Scientist: The target is a Rieske domain-containing protein from Mucilaginibacter pedocola: MVKDGISIPLNLLNPADGPMAYYIVRNDKLLFPICVFHTDKKNYTALWMQCAHQGAELQVSGNELVCPAHGSAFDSSGKVTNGPAVNGLRTFPVSVLGDDLFIDLRKRKA

The starting minibinder is: MPPFTDDDRELKREIEDFIRRHRLDAEVHLGRPARAEDPNTIEIVVGRGRDRFEGVFFLKGPRAKRAVFDYLDRLARQ

Predicted starting complex, target first:
Amino acid sequence: MVKDGISIPLNLLNPADGPMAYYIVRNDKLLFPICVFHTDKKNYTALWMQCAHQGAELQVSGNELVCPAHGSAFDSSGKVTNGPAVNGLRTFPVSVLGDDLFIDLRKRKA
Amino acid sequence: MPPFTDDDRELKREIEDFIRRHRLDAEVHLGRPARAEDPNTIEIVVGRGRDRFEGVFFLKGPRAKRAVFDYLDRLARQ
């Protein structure tokens, strides 16, 4: 973890040329992990892995995040695909900075 | 939940051998999907300071092994 976010070297990221792949970022100071999906050649989404229904930690299944508590599901952009959750997941801005992917933790509410 | 196969366990061992030969700061784990219709996974955990980065690949078809080793080759190159 770096100031204001998390920096991931690009060589730690899965290439987009196969079955769907994803990355989980964990750190002792994060209450929940962050899931990074590679949505197309140069685009990534960073999703807070806390269920929008009642706050359980999500699990990845296929291209979705699934809540083990009540079965809420969210797509790779954080949009609800199955209730009881009504709101999508918190997301973080993602940018490429040199040889790194940067996840900006300052803008979690936007 | 789908069971892990002997082929899954062999792939895990091949990855462990690669990690040792290249002295990577990494671990490999087999994982199960949250939904039974989705494929099992193989996870490569790379440590960097206090951060842990888990790269996760689906265990479906022969492309999975190629994708994993392409990734491992990239990790070995830095």
């Amino acid at each position: 973890m770096v100031k204001d976010g998390i920096s991931i070297p690009l060589n730690l990221l899965n290439p987009a040329d196969g079955p769907m792949a994803y990355y989980i970022v964990r750190n002792d100071k994060l209450l929940f992990p962050i899931c990074v999906f590679h949505t197309d050649k140069k685009n990534y989404t960073a999703l807070w892995m806390q269920c929008a229904h009642q706050g359980a930690e999500l699990q990845v299944s296929g291209n979705e995040l699934v809540c083990p508590a009540h079965g809420s599901a969210f797509d790779s952009s954080g949009k609800v695909t199955n209730g009881p959750a009504v709101n999508g997941l918190r997301t973080f801005p993602v940018s490429v900075l040199g040889d790194d992917l940067f996840i900006d933790l300052r803008k979690r509410k936007a | 939940m789908p069971p892990f196969t002997d082929d899954d366990r062999e792939l895990k061992r091949e990855i462990e051998d690669f990690i040792r030969r290249h002295r990577l700061d990494a671990e490999v784990h087999l994982g199960r999907p949250a939904r039974a219709e989705d494929p099992n996974t193989i996870e490569i955990v790379v440590g960097r300071g206090r951060d842990r980065f888990e790269g996760v690949f689906f265990l479906k078809g022969p492309r999975a092994k190629r994708a994993v080793f392409d990734y491992l080759d990239r990790l070995a190159r830095q």

Colleague: All structures and binding outcomes here are computed predictions, not measurements.

Scientist: Does putting isoleucine in place of Phe53 and alanine in place of Gly55 in the binder reduce binding?

Colleague: Yes, predicted binding falls sharply. Both sit on the binder's third strand, where Phe53 rests against target Ile8, Leu12 and Val25, and Gly55 grazes target Tyr22 and Tyr23. The design has no reliable pose, so neither mutation can be singled out. The starting sequence remains our template.

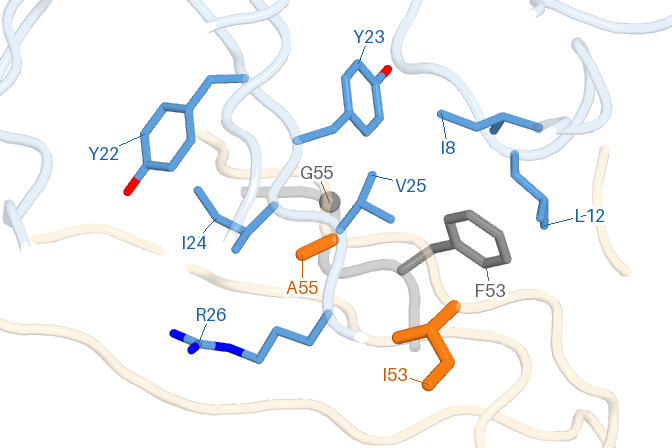
Isoleucine 53 and alanine 55 overlaid on the template's pose near target Ile8, Tyr23 and Val25, with old side chains gray, new ones orange and target residues blue. Throughout, dashed lines are the polar contacts of just the one model drawn; a bond that most other predictions lack is treated as absent in the text.

Scientist: Tell me whether arginine in place of Val46, with alanine in place of Gly55, leaves binding better or worse.

Colleague: Better, as modelled. Ala55 packs against target Tyr23, plausibly because its methyl group reaches a ring that glycine hardly could. On the second strand, Arg46 only brushes target Leu12, where valine packed. Binder Arg50 trades its salt bridge to target Asp28 for packing there and a backbone hydrogen bond with Asn27. The mutations share the credit, and both enter the template.

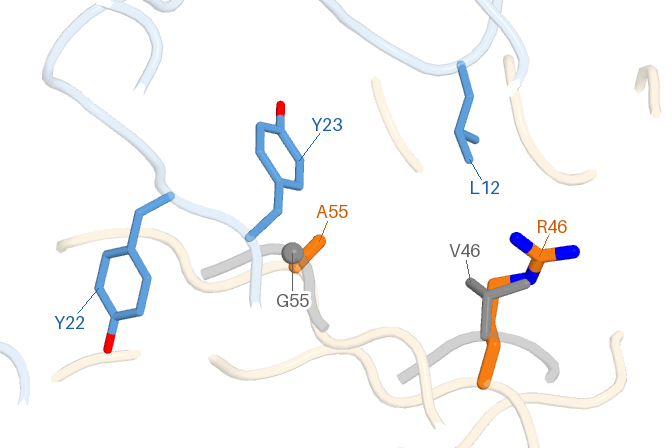
Alanine 55 and arginine 46 with target Leu12, Tyr22 and Tyr23.

Scientist: Is binding better with valine in place of Ala55, lysine in place of Val56, methionine in place of Phe58 and isoleucine in place of Tyr71?

Colleague: No, it is predicted to be far worse, with no dependable pose. In the template, Ala55 meets target Tyr23, Val56 and Phe58 meet target Tyr22, and Tyr71 meets target Leu12. Disturbing so much hydrophobic packing at once may be the trouble.

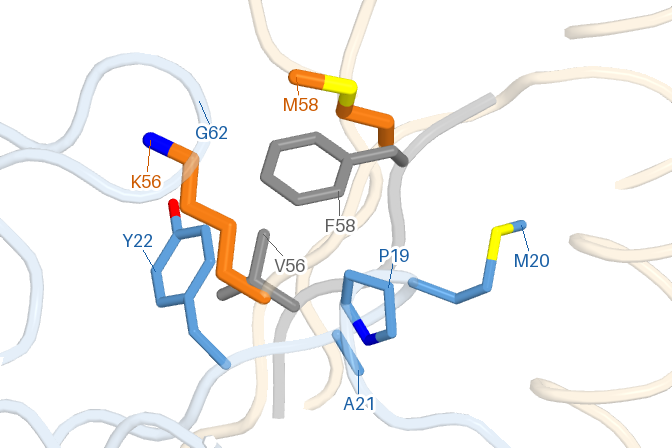
Methionine 58 and lysine 56 overlaid on the template's pose near target Met20 and Tyr22.

Scientist: Is a design with aspartate in place of Arg35, tyrosine in place of Arg50, methionine in place of Phe58 and leucine in place of Ala67 an improvement?

Colleague: No, it's a large predicted step backward, and its placement is uncertain. Arg35 forms a salt bridge with target Glu64, which aspartate might repel. But Arg50 and Phe58 also contact the target, and Ala67 skims its Asp17, so the cause is unresolved.

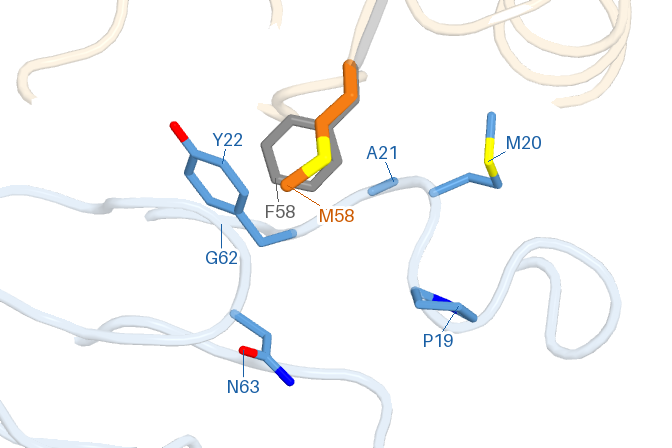
Methionine 58 overlaid on the template's pose near target Met20, Tyr22 and Gly62.

Scientist: Do alanine in place of Asp7, isoleucine in place of Phe53, proline in place of Phe58 and alanine in place of Arg63 loosen the binder's hold?

Colleague: No, the predicted hold becomes firmer. Ile53 keeps target Ile8 and Tyr23 but leaves Val25. Pro58, lacking an amide hydrogen, gives up the backbone bond to target Met20 and packs against Pro19 and Met20. Ala63, on the second helix, meets target Pro15, where arginine had no lasting contact; position 7 stays off the interface. Binder Arg46 also gains packing and a hydrogen bond with target Pro9, and binder Phe57 reaches target Leu12.

All four mutations join the template, with no individual credit. Ile53, like Ala55, also appears in the first design, so context seems to matter.

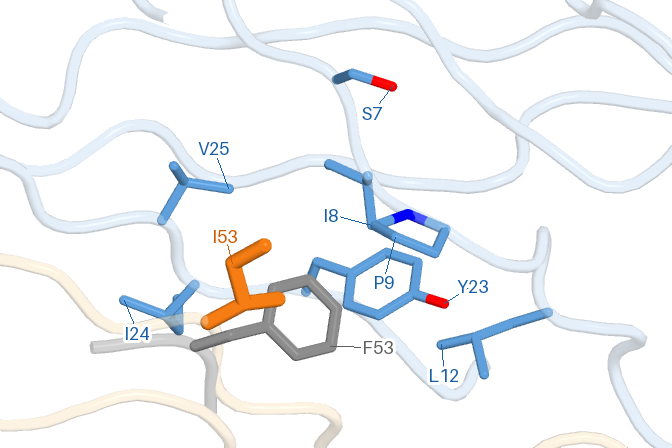
Isoleucine 53 with target Ile8, Tyr23 and Val25.

Scientist: Quick check on proline in place of Ala36 and aspartate in place of Ala64: gain, loss or wash?

Colleague: A predicted loss. Neither position steadily touches the target, before or after. The binder gains contacts around target Pro19 while its Arg46 lets go of target Pro9, so the effect looks indirect.

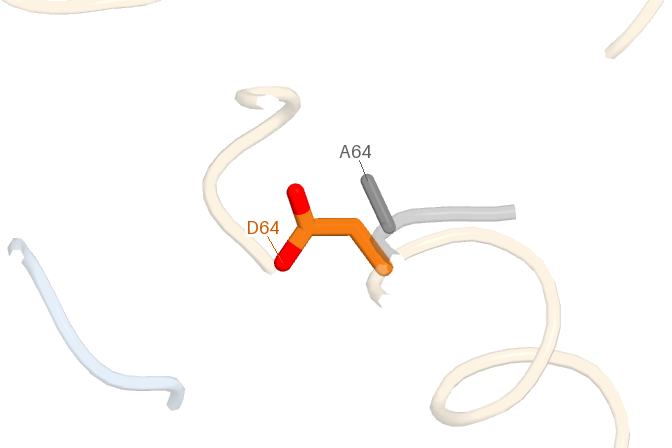
Aspartate in place of binder Ala64, with no target residue near enough to draw.

Scientist: Do histidine in place of Pro39, glycine in place of Glu54, threonine in place of Val56 and leucine in place of Gln78 reduce binding?

Colleague: Yes, modelled binding drops and the pose shifts. Gly54 keeps the backbone bond to target Ile24 but loses the packing there and the salt bridge to Arg26, a plausible cost. Thr56 preserves valine's contacts, His39 finds no steady partner, and Leu78 moves from target Leu10 to Pro9 and Leu12.

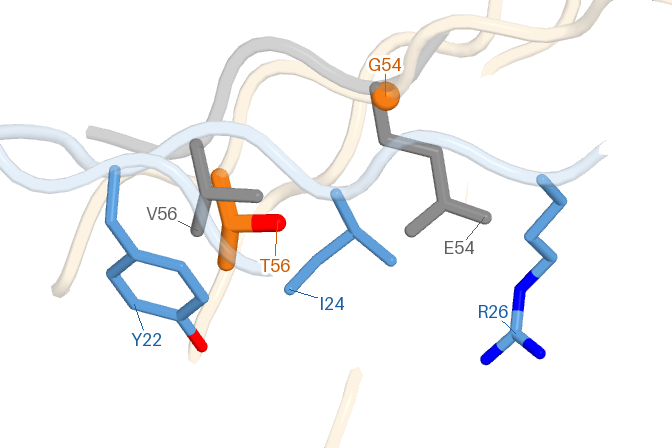
Glycine 54 and threonine 56 with target Tyr22, Ile24 and Arg26.

Scientist: Tell me whether binding is better or worse with leucine in place of Ala34, histidine in place of Asp51, leucine in place of Val56 and methionine in place of Lys60.

Colleague: Far worse, by prediction. Both leucines and His51 find new hydrophobic partners, but Met60 loses lysine's contact with target Pro19. The binder shifts, breaking its Arg46 and Arg50 hydrogen bonds to target Pro9 and Asn27. Extra packing apparently doesn't compensate.

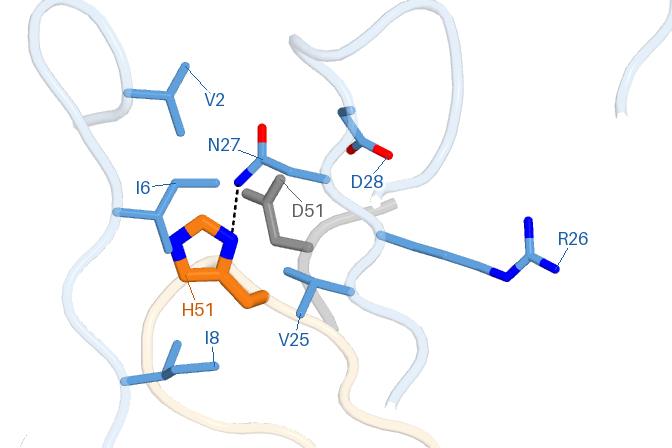
Histidine 51 with target Ile6, Val25 and Asn27.

Scientist: Does it bind better with arginine in place of Ala34 and lysine in place of Pro58?

Colleague: No, computed binding is much worse. Arg34 adds a hydrogen bond to target Gln59, and Lys58 bonds to target Met20 and Asn63, so the local contacts don't explain it. Elsewhere, binder Arg35, Asp38 and Arg46 lose contacts.

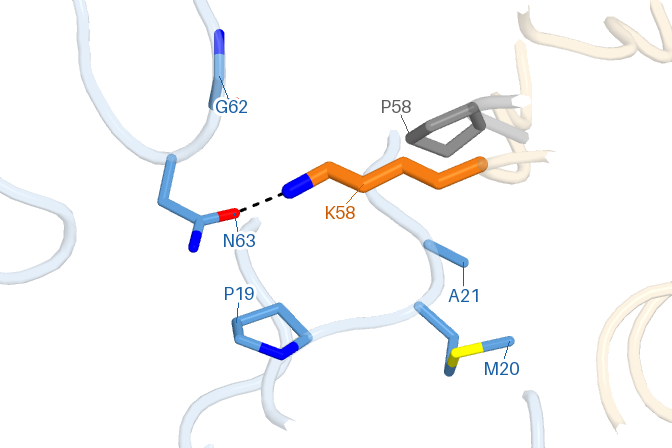
Lysine 58 with target Pro19, Met20 and Asn63.

Scientist: Is arginine in place of Glu54, with alanine in place of Pro62, an improvement on the template?

Colleague: No, it's a big step backward in the predictions. Arg54 still pairs with target Ile24, but the salt bridge to target Arg26 disappears, and the two positive charges may repel. Position 62 has no steady contact either way, making the charge reversal the likelier cause.

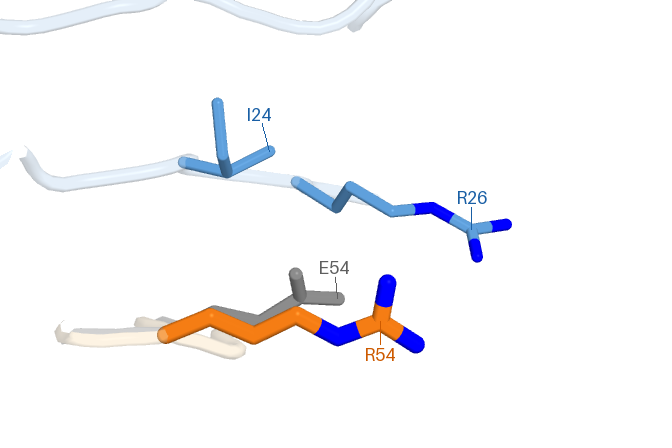
Arginine 54 with target Ile24 and Arg26.

Scientist: Do serine in place of Asp38 and arginine in place of Lys60 weaken the hold?

Colleague: Yes, the expected hold is greatly reduced. Both lie in binder loops. Ser38 keeps target Ser61 but loses aspartate's hydrogen bond to the Gly62 backbone, perhaps for lack of reach. Arg60 leaves target Pro19, and the pose moves.

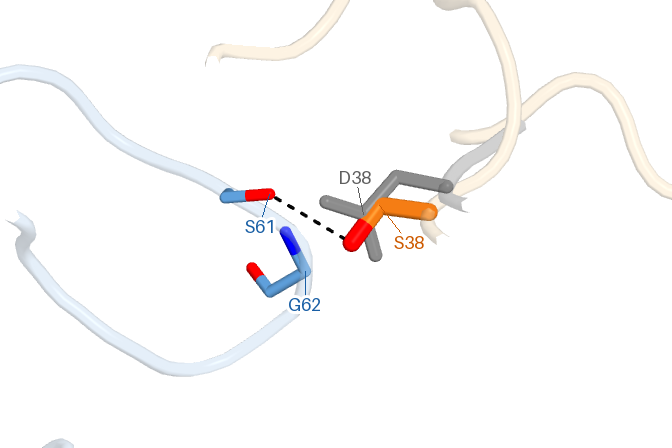
Serine 38 with target Ser61 and Gly62.

Scientist: Leucine in place of Ala34 and methionine in place of Ile53: gain, loss or wash?

Colleague: A heavy predicted loss. Leu34 adds target Val66 to its Gln59 contact, and Met53 keeps target Ile8 and Tyr23, so neither shows an obvious fault. The longer side chains may unsettle their neighbours, since binder Glu54 loses its salt bridge and Arg46 its packing against target Pro9.

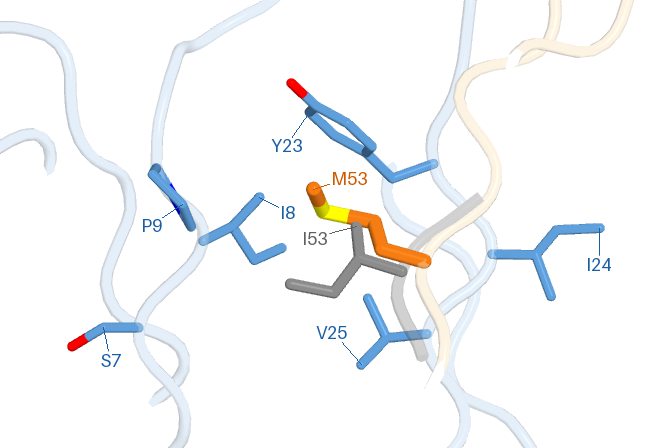
Methionine 53 with target Ile8 and Tyr23.

Scientist: Do lysine in place of Asp38, tyrosine in place of Arg50, aspartate in place of Ile53 and glycine in place of Glu54 reduce binding?

Colleague: Yes, predicted binding drops steeply, and no trustworthy pose emerges. Asp53 would bring a charge against target Ile8 and Tyr23, and Gly54 cannot bridge to target Arg26. The other mutations alter loops that hydrogen-bond to the target, so any could contribute.

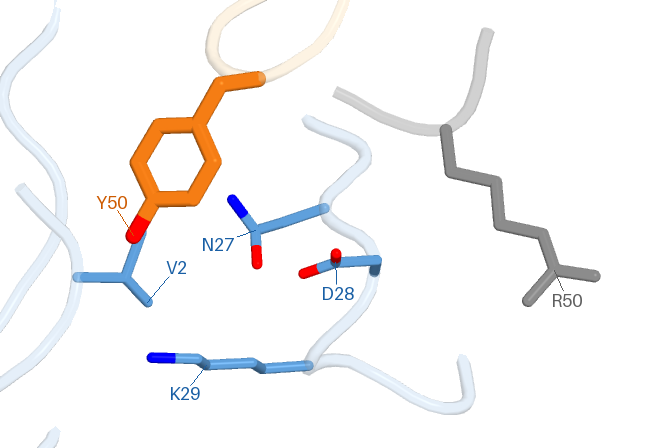
Tyrosine 50 overlaid on the template's pose near target Asn27, Asp28 and Lys29.

Scientist: Tell me how binding fares with valine in place of Arg35, asparagine in place of Asp51, phenylalanine in place of Glu54 and arginine in place of Tyr71.

Colleague: Much worse, as computed, and the pose shifts. Phe54 lies against target Arg26 but cannot pair with its charge. Arg71 gives up tyrosine's packing with target Leu10 while bonding to the Leu12 and Asn14 backbone. Val35 moves from target Val66 to Ser61, and Asn51 loses the bond to target Asp28. Blame can't be apportioned.

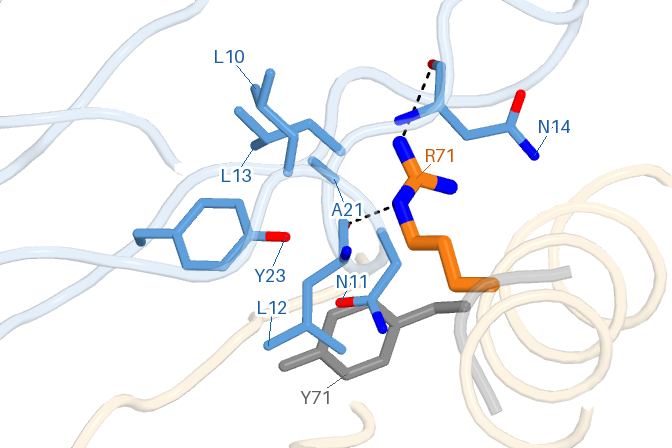
Arginine 71 with target Leu10, Leu12 and Asn14.

Scientist: Is binding better with valine in place of Ala34, phenylalanine in place of Arg50, serine in place of Asp51 and aspartate in place of Glu54?

Colleague: No, it is modelled as far worse. Val34 keeps target Gln59, but the binder shifts, and positions 50 and 51 lose their hydrogen bonds to target Asn27 and Asp28. Asp54 retains the charge yet loses the salt bridge, suggesting that glutamate's length matters too.

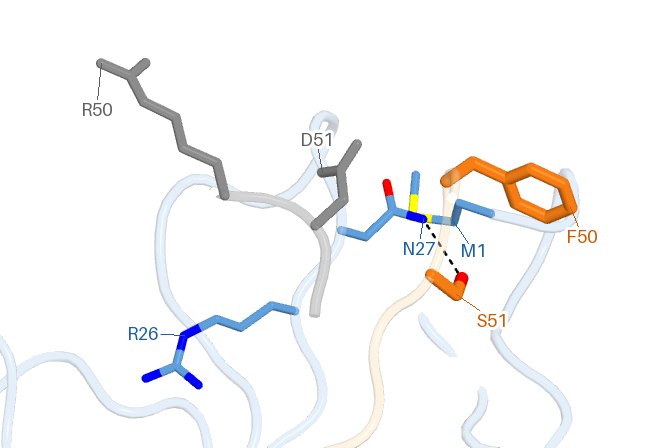
Phenylalanine 50 and serine 51 near target Arg26 and Asn27, with the template overlaid on the new pose.

Scientist: Is leucine in place of Arg35, with glutamate in place of Asp38, an improvement?

Colleague: No, it's a major predicted setback. Leu35 loses target Val66 and merely grazes Ser61. Glu38 keeps the bond to target Gly62 but loses Ser61, perhaps because it is too long to fit both.

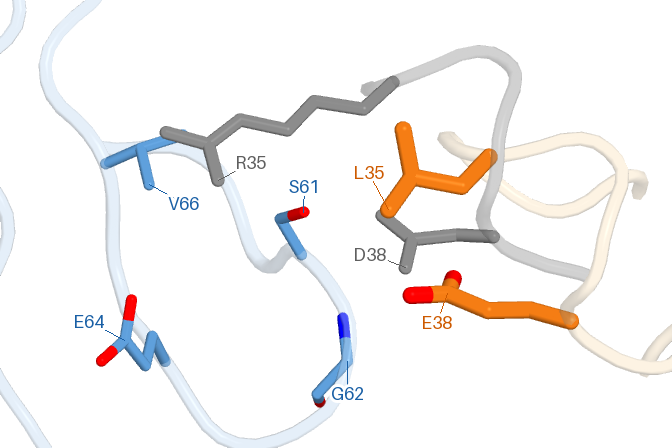
Glutamate 38 and leucine 35 with target Ser61, Gly62, Glu64 and Val66.

Scientist: Which design comes out best overall?

Colleague: The template carrying Ala7, Arg46, Ile53, Ala55, Pro58 and Ala63. It is predicted to bind far better than the start, with a confidently modelled interface: MPPFTDADRELKREIEDFIRRHRLDAEVHLGRPARAEDPNTIEIVRGRGRDRIEAVFPLKGPAAKRAVFDYLDRLARQ

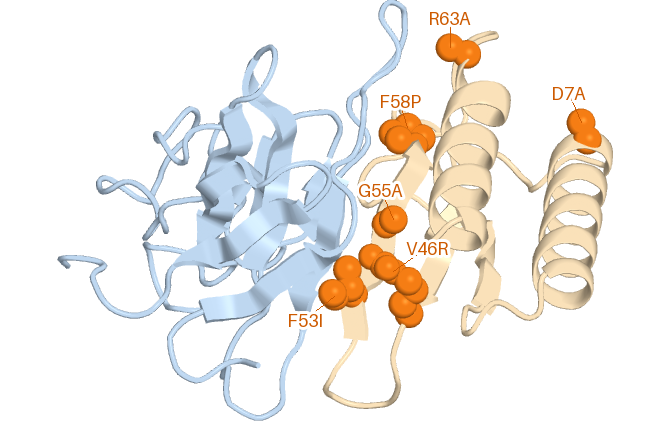
The final complex, with the target pale blue, the binder pale orange and side chains that differ from the start as orange spheres.

Scientist: What does this target want from a binder?

Colleague: The predictions favor a binder strand paired with the target backbone at Tyr22, Ile24 and Arg26. Along it, they favor glutamate at 54 to reach target Arg26, and nonpolar side chains at 53 and 55 to 58, including a small alanine against target Tyr23 and proline against Pro19.

Around that strand, they favor aspartate at binder 38 for target Ser61 and Gly62, and the binder's Arg50 and Asp51 for hydrogen bonds to target Asn27 and Asp28. The second helix supplies alanine at 63 against target Pro15 and tyrosine at 71 against Leu10 and Leu12. Binder Arg46 meets target Pro9, a contact weakened in every later design with a usable pose.

They disfavor removing, reversing or shortening the acid at 54, resizing 38, and enlarging 34, though these mutations always come with others, so each lesson is an inference. New contacts often accompany worse predicted binding when established ones slip.